# A Minibinder on the Helical Face of an eL8/eL30/eS12/Gadd45 Domain

The binder covered a largely helical surface of its target, a ribosomal protein eL8/eL30/eS12/Gadd45 domain-containing protein from Lactobacillaceae. Leucine and phenylalanine side chains gave this surface a hydrophobic centre, bordered by lysines on one side and arginines on another. Every structure and every effect on binding described here came from computation, not experiment.

Target sequence: MTIQPAQEKKILGLLGLAQRARQLTTGEELVVAGLSKKQITLVFLASDTGVNTQKKIKDKANFNHIPVVEIFTTQQLTQAIGQPRKVIGVNDPGFAKGMVSLMR

Starting 77-residue minibinder: GKLHIHIAFDYEDPTVAYIMFLPDGDEEPVNIKVKNVTRKTIKENLKEIVAQQPEETRKRIERLFEKYKDNIEIEVH

Modelled complex:
Amino acid sequence: MTIQPAQEKKILGLLGLAQRARQLTTGEELVVAGLSKKQITLVFLASDTGVNTQKKIKDKANFNHIPVVEIFTTQQLTQAIGQPRKVIGVNDPGFAKGMVSLMR
Amino acid sequence: GKLHIHIAFDYEDPTVAYIMFLPDGDEEPVNIKVKNVTRKTIKENLKEIVAQQPEETRKRIERLFEKYKDNIEIEVH
């Protein structure tokens, strides 16, 4: 995946905005539940996440046809949303579409 | 480059919005929280909203408007 630093800044900014607007589901357990309930439209999975969590999240997201973005570290995601999280679900499809368009 | 203005409404209170002024350039983004706004009117009220911000924040946003002028994009999420 070839994403420029300027696009990374924009995606992380949008994550912060979504967090402030309460449009994110954060944490492994809540994201897994949210994927099952079709409440999540995009998943961010920290690039430094352990293999067991990685498999669990990717399998669940793929089953539900939800894209998984793995390009950001835990540190980057934590800085973007103001709390330590390895797994973040975007609830709002408008936000998700906007973020995905920046990754082309 | 452009100045991207992203607007999101609070999930639980549709009269509260969060606005991020995100320039393509090296400038720091500016984030504000605004109350007593609606999805239908927030774009047309944006100038007034900015004018009501505390002086330091308002000046930061106005500098971005001046630099980017006709290259401003607004998206309501």
């Amino acid at each position: 995946m070839t994403i420029q630093p300027a696009q990374e800044k924009k995606i992380l900014g949008l994550l912060g905005l979504a967090q402030r607007a309460r449009q994110l589901t954060t944490g492994e357990e809540l994201v897994v539940a949210g994927l099952s309930k079709k409440q999540i439209t995009l998943v961010f999975l920290a690039s430094d996440t352990g293999v067991n969590t990685q498999k669990k999240i990717k399998d669940k997201a793929n089953f539900n046809h939800i894209p998984v973005v793995e390009i950001f570290t835990t540190q980057q995601l934590t800085q973007a949303i103001g709390q330590p999280r390895k797994v973040i679900g975007v609830n709002d499809p408008g936000f998700a579409k906007g973020m995905v368009s920046l990754m082309r | 480059g452009k100045l991207h203005i992203h607007i999101a409404f609070d999930y639980e209170d549709p009269t509260v919005a969060y606005i991020m002024f995100l320039p393509d350039g090296d400038e720091e983004p500016v984030n504000i929280k605004v109350k007593n706004v609606t999805r239908k009117t927030i774009k047309e009220n944006l100038k007034e909203i900015v004018a009501q911000q505390p002086e330091e924040t308002r000046k930061r946003i106005e500098r971005l408007f001046e630099k980017y002028k006709d290259n401003i994009e607004i998206e309501v999420h």

Initially, binder strand residues His6, Ala8, Met20 and His77 covered target Leu14, Leu17 and Phe95. The binder loop from Asp10 to Glu12 lay against target Arg22, while binder Leu22 and the following loop met target Lys9 and Lys10. Each mutant was built from, and compared with, the best design up to that point, termed the reference. Residues below belong to the binder unless assigned to the target.

## The hydrophobic centre and adjoining loops

Scoring of p.Phe9Leu, p.Tyr11Glu, p.Met20Thr and p.His77Asn together placed the mutant far below the reference in predicted binding. Phe9 and Tyr11 had formed backbone hydrogen bonds with target Gln23 and Ala21, respectively, while Met20 and His77 had covered the hydrophobic centre. The mutant could not be positioned reliably on the target, so no single replacement could be blamed.

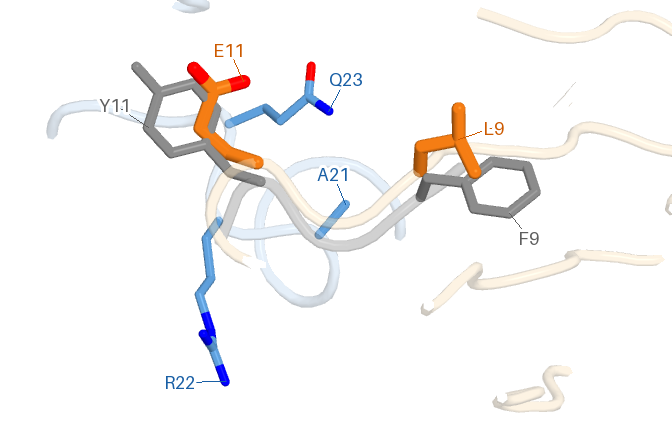
Replacements p.Tyr11Glu and p.Phe9Leu, with old side chains in gray, new ones in orange, and target Ala21, Arg22 and Gln23 in blue. These views use one predicted model apiece and draw its polar contacts as dashes; the description keeps to bonds found in a majority of the models.

When p.His6Trp was introduced into the reference, predicted binding declined. The larger ring, on the first strand, retained contact with target Leu14 and reached target Lys10. Met20 lost its contact with that leucine as His77 gained one, suggesting that the indole, as oriented here, disturbed neighbouring packing.

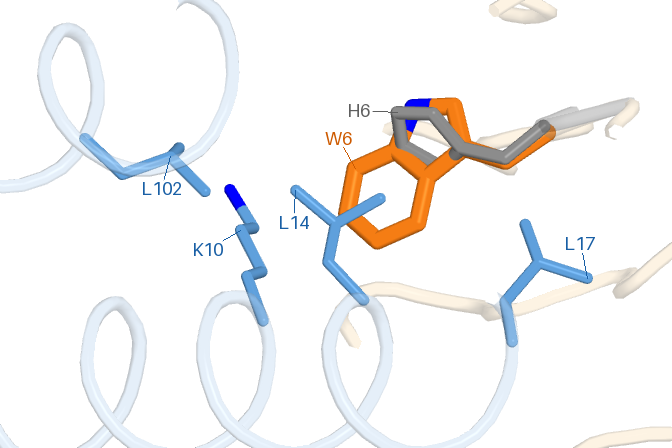
Replacement p.His6Trp beside target Lys10, Leu14, Leu17 and Leu102.

Bearing p.His6Val, p.Tyr11Leu, p.Tyr18Val and p.Asp24Tyr, the binder was predicted to bind far less strongly. His6 had rested on target Leu14, the tyrosines had covered target Arg20 to Gln23, and Asp24 had paired with target Lys10. Removing both rings and charge may have been costly, but no dependable binding arrangement emerged to show this.

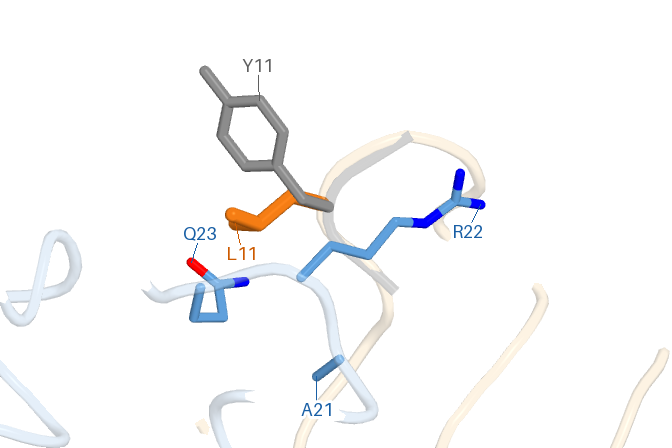
Replacement p.Tyr11Leu, overlaid on the earlier design's pose, near target Ala21, Arg22 and Gln23.

## The lysine border

Making p.Glu27Tyr in the loop after the second strand lowered predicted binding. Both residues hydrogen-bonded to target Lys9 through their backbone, so the contacts did not explain the decline. Loss of negative charge near the target lysines was one possible cause.

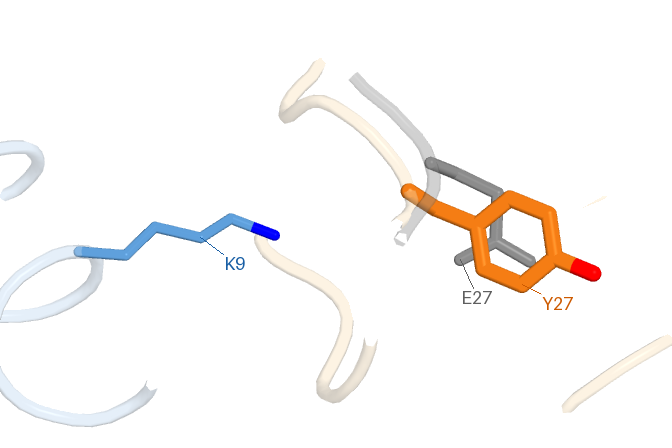
Replacement p.Glu27Tyr beside target Lys9.

Compared with the reference, p.Leu22Ile produced tighter predicted binding and was carried forward. On the second strand, leucine had touched target Lys9 and Lys10, whereas the β-branched isoleucine met target Lys10 and Leu14, plausibly fitting the hydrophobic centre better.

The whole binder also shifted. Tyr11 moved its backbone hydrogen bond from target Ala21 to Arg20, Tyr18 reached target Leu17, and Met20 reached target Lys10. Target Arg22 lost its salt bridge with Asp10 and its packing against Glu12. The benefit may therefore have reflected the new placement as much as the side chain itself.

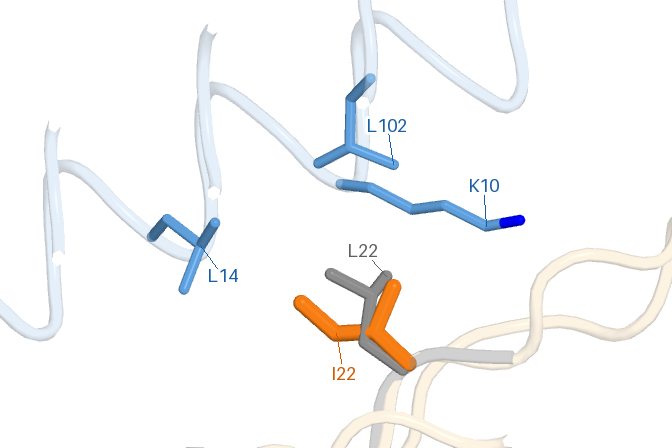
Replacement p.Leu22Ile, with the old binder overlaid on the new pose, near target Lys10, Leu14 and Leu102.

## The arginine border and the fourth strand

Scoring of p.Asp10Phe with p.Glu75Gln placed predicted binding above that of the reference, and both were retained. The acidic residues had only grazed the target. Phe10 now lay against target Arg20, a side chain well suited to aromatic partners, while Gln75 on the fourth strand settled against target Gly94. Tyr11 also gained contact with target Ala21. The contributions of the two replacements were not separated.

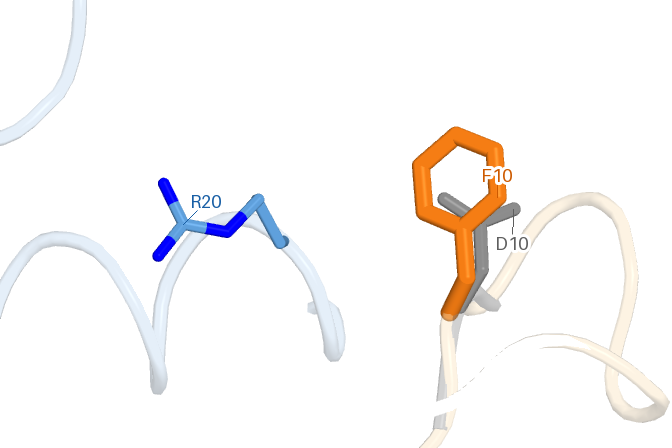
Replacement p.Asp10Phe beside target Arg20.

When p.His77Arg was introduced at the C-terminus, modelled binding declined sharply. Histidine had hydrogen-bonded to target Asp92 and the backbone of target Phe95. Arginine still leaned on target Gly94 and Phe95 but bonded instead to the glycine's backbone, and Gln75 lost its packing. In this setting, the longer side chain apparently failed to make up for the histidine's polar contacts.

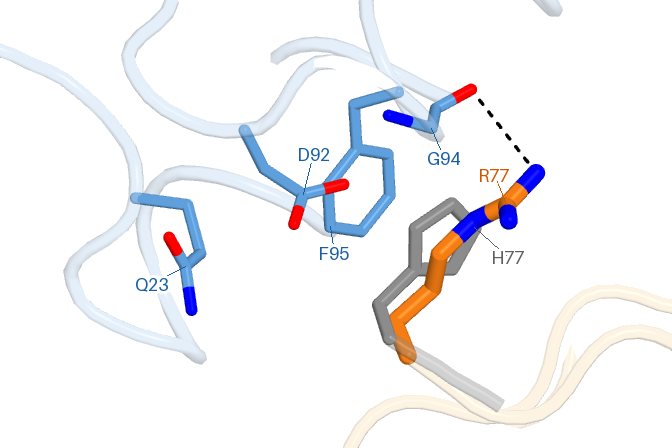
Replacement p.His77Arg among target Gln23, Asp92, Gly94 and Phe95.

With p.Phe10Asp, p.Tyr11Asn and p.Gln75Ile, the binder was expected to bind much less strongly. Asp10 formed a salt bridge with target Arg22, but target Arg20 lost both the aromatic contact and the backbone hydrogen bond from position 11. Ile75 made no lasting contact. The restored charge pair seemed a poor exchange for these combined losses.

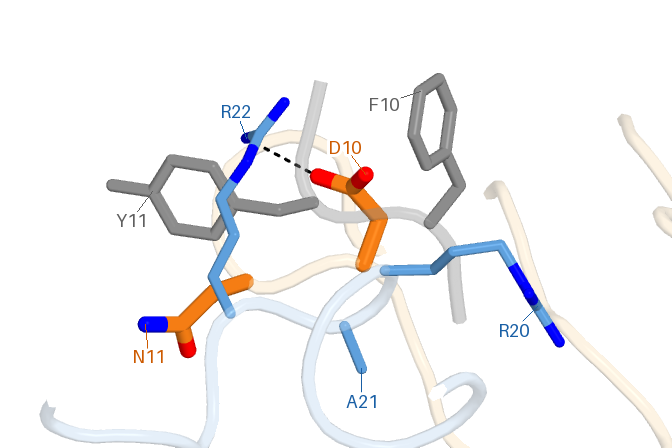
Replacements p.Tyr11Asn and p.Phe10Asp near target Arg20, Ala21 and Arg22.

Making p.Glu12Ser left predicted binding about where it was, and the reference was kept. Glutamate had formed a salt bridge with target Arg22, whereas serine found no stable partner. That bridge probably contributed little, as is common for charge pairs exposed to water.

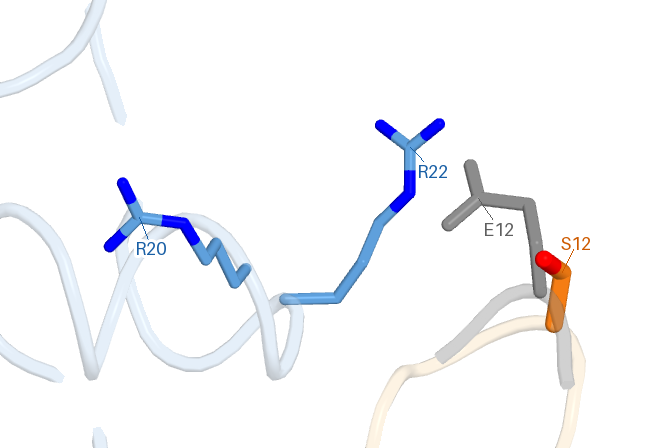
Replacement p.Glu12Ser near target Arg20 and Arg22.

Relative to the reference, p.Phe9Leu, p.Phe10Ala, p.Tyr11Asp and p.Ile22Thr produced far looser predicted binding. Position 9 remained marginal, Ala10 scarcely reached target Arg20, and Asp11 gave up the backbone bond to that arginine while pairing with target Arg22. Thr22 touched target Leu102 in place of Leu14. Again, a new salt bridge did not appear to offset lost packing and backbone bonding.

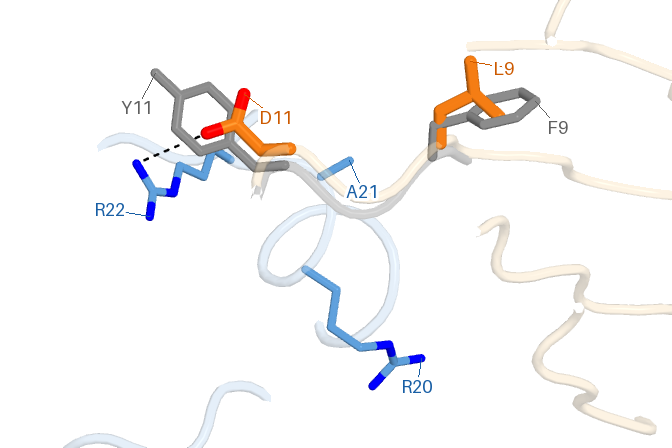
Replacements p.Tyr11Asp and p.Phe9Leu near target Arg20, Ala21 and Arg22.

## The face of the sheet

Scoring of p.His6Leu, p.Glu12Asp, p.Tyr18Trp and p.Pro29Tyr put the mutant far below the reference in modelled binding. The original residues had spanned the site, with His6 on target Leu14, Glu12 on target Arg22, Tyr18 on target Leu17 and Arg20, and Pro29 on target Lys10. The mutant's placement was too uncertain to reveal a cause.

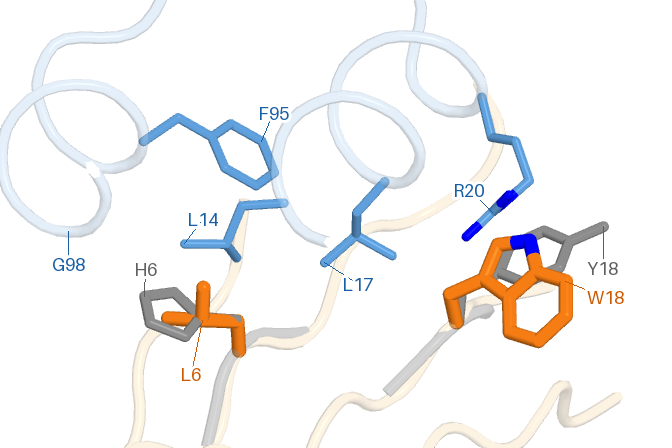
Replacements p.Tyr18Trp and p.His6Leu, overlaid on the earlier design's pose, near target Leu14, Leu17, Arg20 and Phe95.

When p.His6Trp, p.Phe10Trp, p.Asn31Glu and p.His77Arg were introduced together, predicted binding improved, and this mutant became the reference. Trp6 extended beyond target Leu14 to target Gly94, Phe95 and Gly98, where the glycines presumably left room for a broad ring. Trp10 kept the aromatic contact with target Arg20, and position 31 on the third strand, previously unengaged in this pose, formed a salt bridge with the same arginine. Arg77 paired with target Asp92, while Glu12 lost its bridge to target Arg22.

Both p.His6Trp and p.His77Arg had been unfavourable alone in earlier references, where neither reached these new partners. Their effects may have depended on context, or the accompanying replacements may have outweighed a remaining cost.

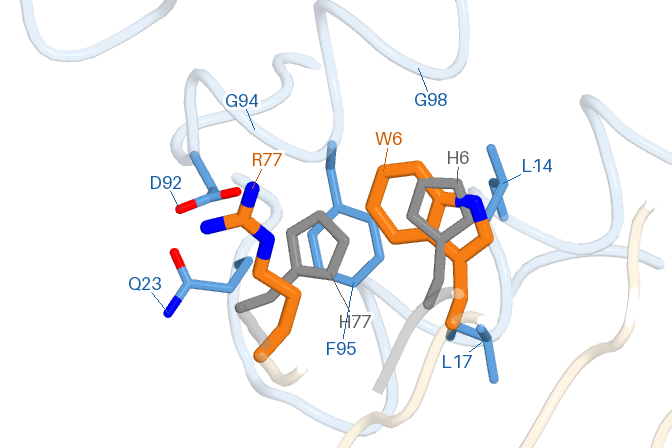
Replacements p.His6Trp and p.His77Arg among target Leu14, Asp92, Gly94, Phe95 and Gly98.

## The flanking loops

Bearing p.Asp26Glu and p.Glu27Asp, the binder was predicted to bind with roughly unchanged strength, and neither replacement was adopted. Position 26 only brushed target Ala6 in either form, while Asp27 gained a backbone hydrogen bond to target Lys10. Both exchanges preserved charge, and side-chain length seemed to matter little at this edge.

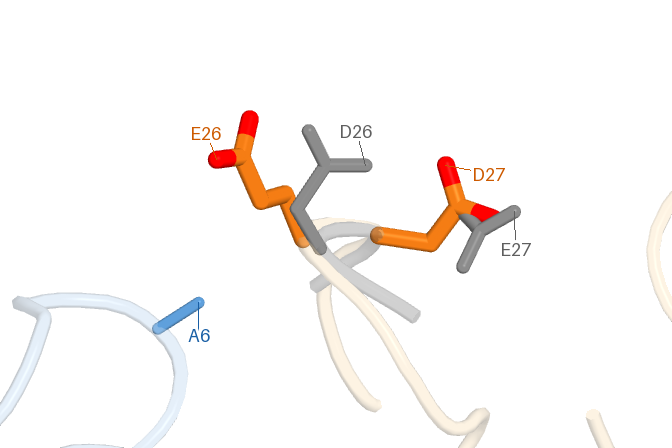
Replacements p.Glu27Asp and p.Asp26Glu near target Ala6.

Making p.Tyr11Gln alone brought predicted binding down. Like tyrosine, glutamine bonded backbone to backbone with target Arg20, and it both touched and hydrogen-bonded to target Arg22. The contacts thus offered no explanation, although a rigid ring might have covered the arginine or supported the loop better.

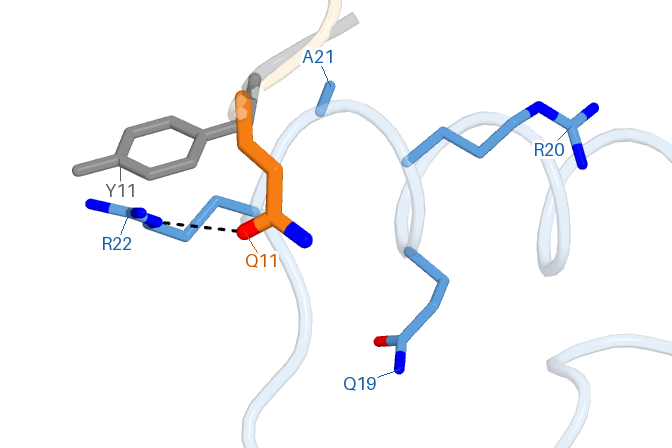
Replacement p.Tyr11Gln beside target Gln19, Arg20, Ala21 and Arg22.

## The strands and their margins

Against the reference, p.Tyr11Gln, p.Tyr18Asn, p.Glu31Met and p.Arg77Ala produced much looser computed binding. The mutant lacked the rings that had covered target Leu17, Arg20 and Arg22, along with the charges that had paired with target Arg20 and Asp92. No trustworthy complex was obtained, leaving the share of each loss unknown.

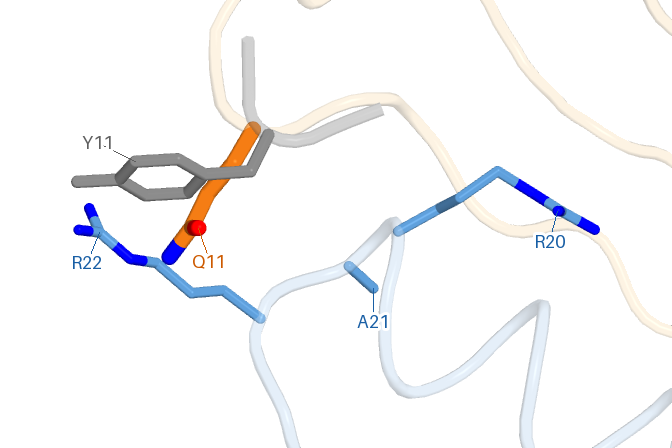
Replacement p.Tyr11Gln, overlaid on the earlier design's pose, near target Arg20, Ala21 and Arg22.

Scoring of p.Trp6Tyr with p.Arg77Asn placed predicted binding below that of the reference. Tyr6 kept target Leu14 and Phe95 but no longer covered target Gly94 and Gly98, and Asn77 offered target Asp92 a hydrogen bond in place of a salt bridge. The smaller ring, the lost charge or both probably outweighed new contacts from Met20 to target Leu14 and from Ile22 to target Leu102.

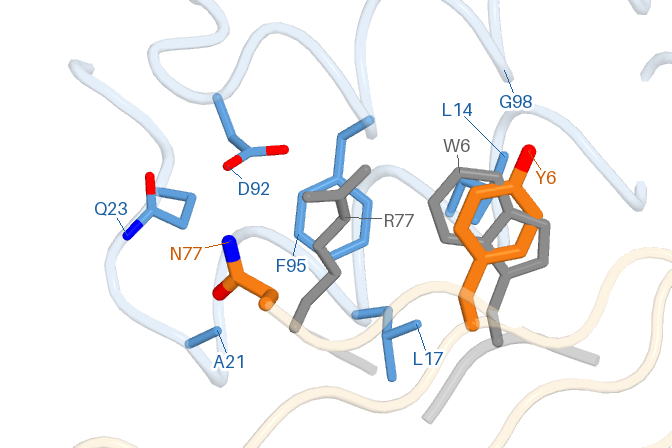
Replacements p.Trp6Tyr and p.Arg77Asn among target Leu14, Asp92, Phe95 and Gly98.

When p.Met20Leu, p.Glu28Leu and p.Leu64Phe were introduced, predicted binding improved, and all three were retained. On the second strand, Leu20 kept methionine's contacts with target Gly13 and Leu17 and added target Leu14. In the following loop, Leu28 exchanged a salt bridge with target Lys9 for packing against target Ala6 and Lys9. Position 64, in the second helix, had no persistent target contact before or after. Fuller nonpolar coverage was a plausible cause, though no replacement was tested alone.

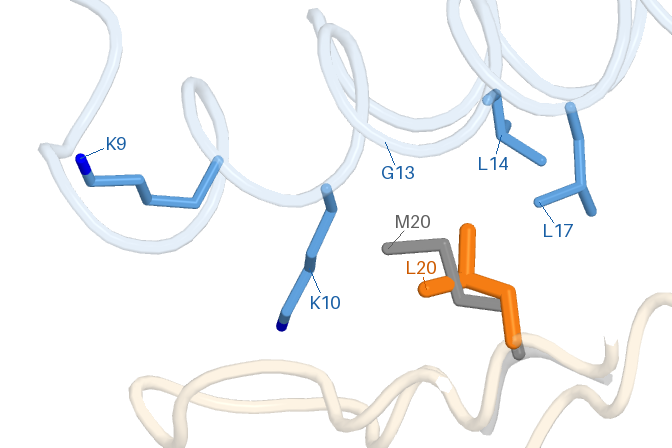
Replacement p.Met20Leu against target Lys9, Lys10, Gly13, Leu14 and Leu17.

## The interface as a whole

This last mutant was the best design overall, with a confidently modelled interface and predicted binding far better than that of the starting design.

Final sequence: GKLHIWIAFWYEDPTVAYILFIPDGDELPVEIKVKNVTRKTIKENLKEIVAQQPEETRKRIERFFEKYKDNIEIQVR

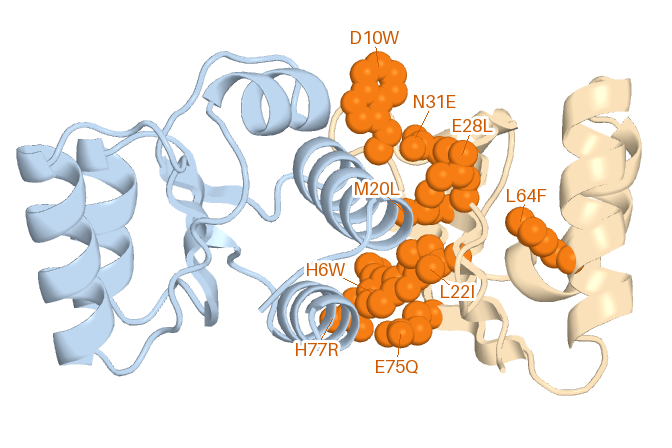
The final complex, with the target in pale blue, the binder in pale orange, and side chains that differ from the start as orange spheres.

At the centre, the predictions favoured nonpolar coverage of target Leu14 and Leu17 by Ala8, Tyr18 and branched aliphatic residues at positions 20 and 22. Isoleucine at 22 was the only gain traced to a single replacement. Tryptophan at 6 belonged to the favoured combination when it lay across target Gly94, Phe95 and Gly98, as did arginine at 77 when it paired with target Asp92.

At the borders, the predictions favoured surrounding target Arg20 with aromatic rings at 10 and 18, a carboxylate at 31 and the backbone of Tyr11, whose side chain rested on target Arg22. Opposite these, the backbones of Pro23 and Gly25 bonded to target Lys10, while the nonpolar Leu28 and Pro29 covered target Lys9. Serine at 12 and exchanges between acidic residues at 26 and 27 were tolerated.

The predictions disfavoured tyrosine at 27 and every mutant lacking Tyr11 or Tyr18, although Tyr18 was never replaced alone. They also argued against giving up the rings at 10 and 11 for salt bridges with target Arg22, since this border, despite its positive charge, appeared to prefer aromatic packing and backbone hydrogen bonding from that loop.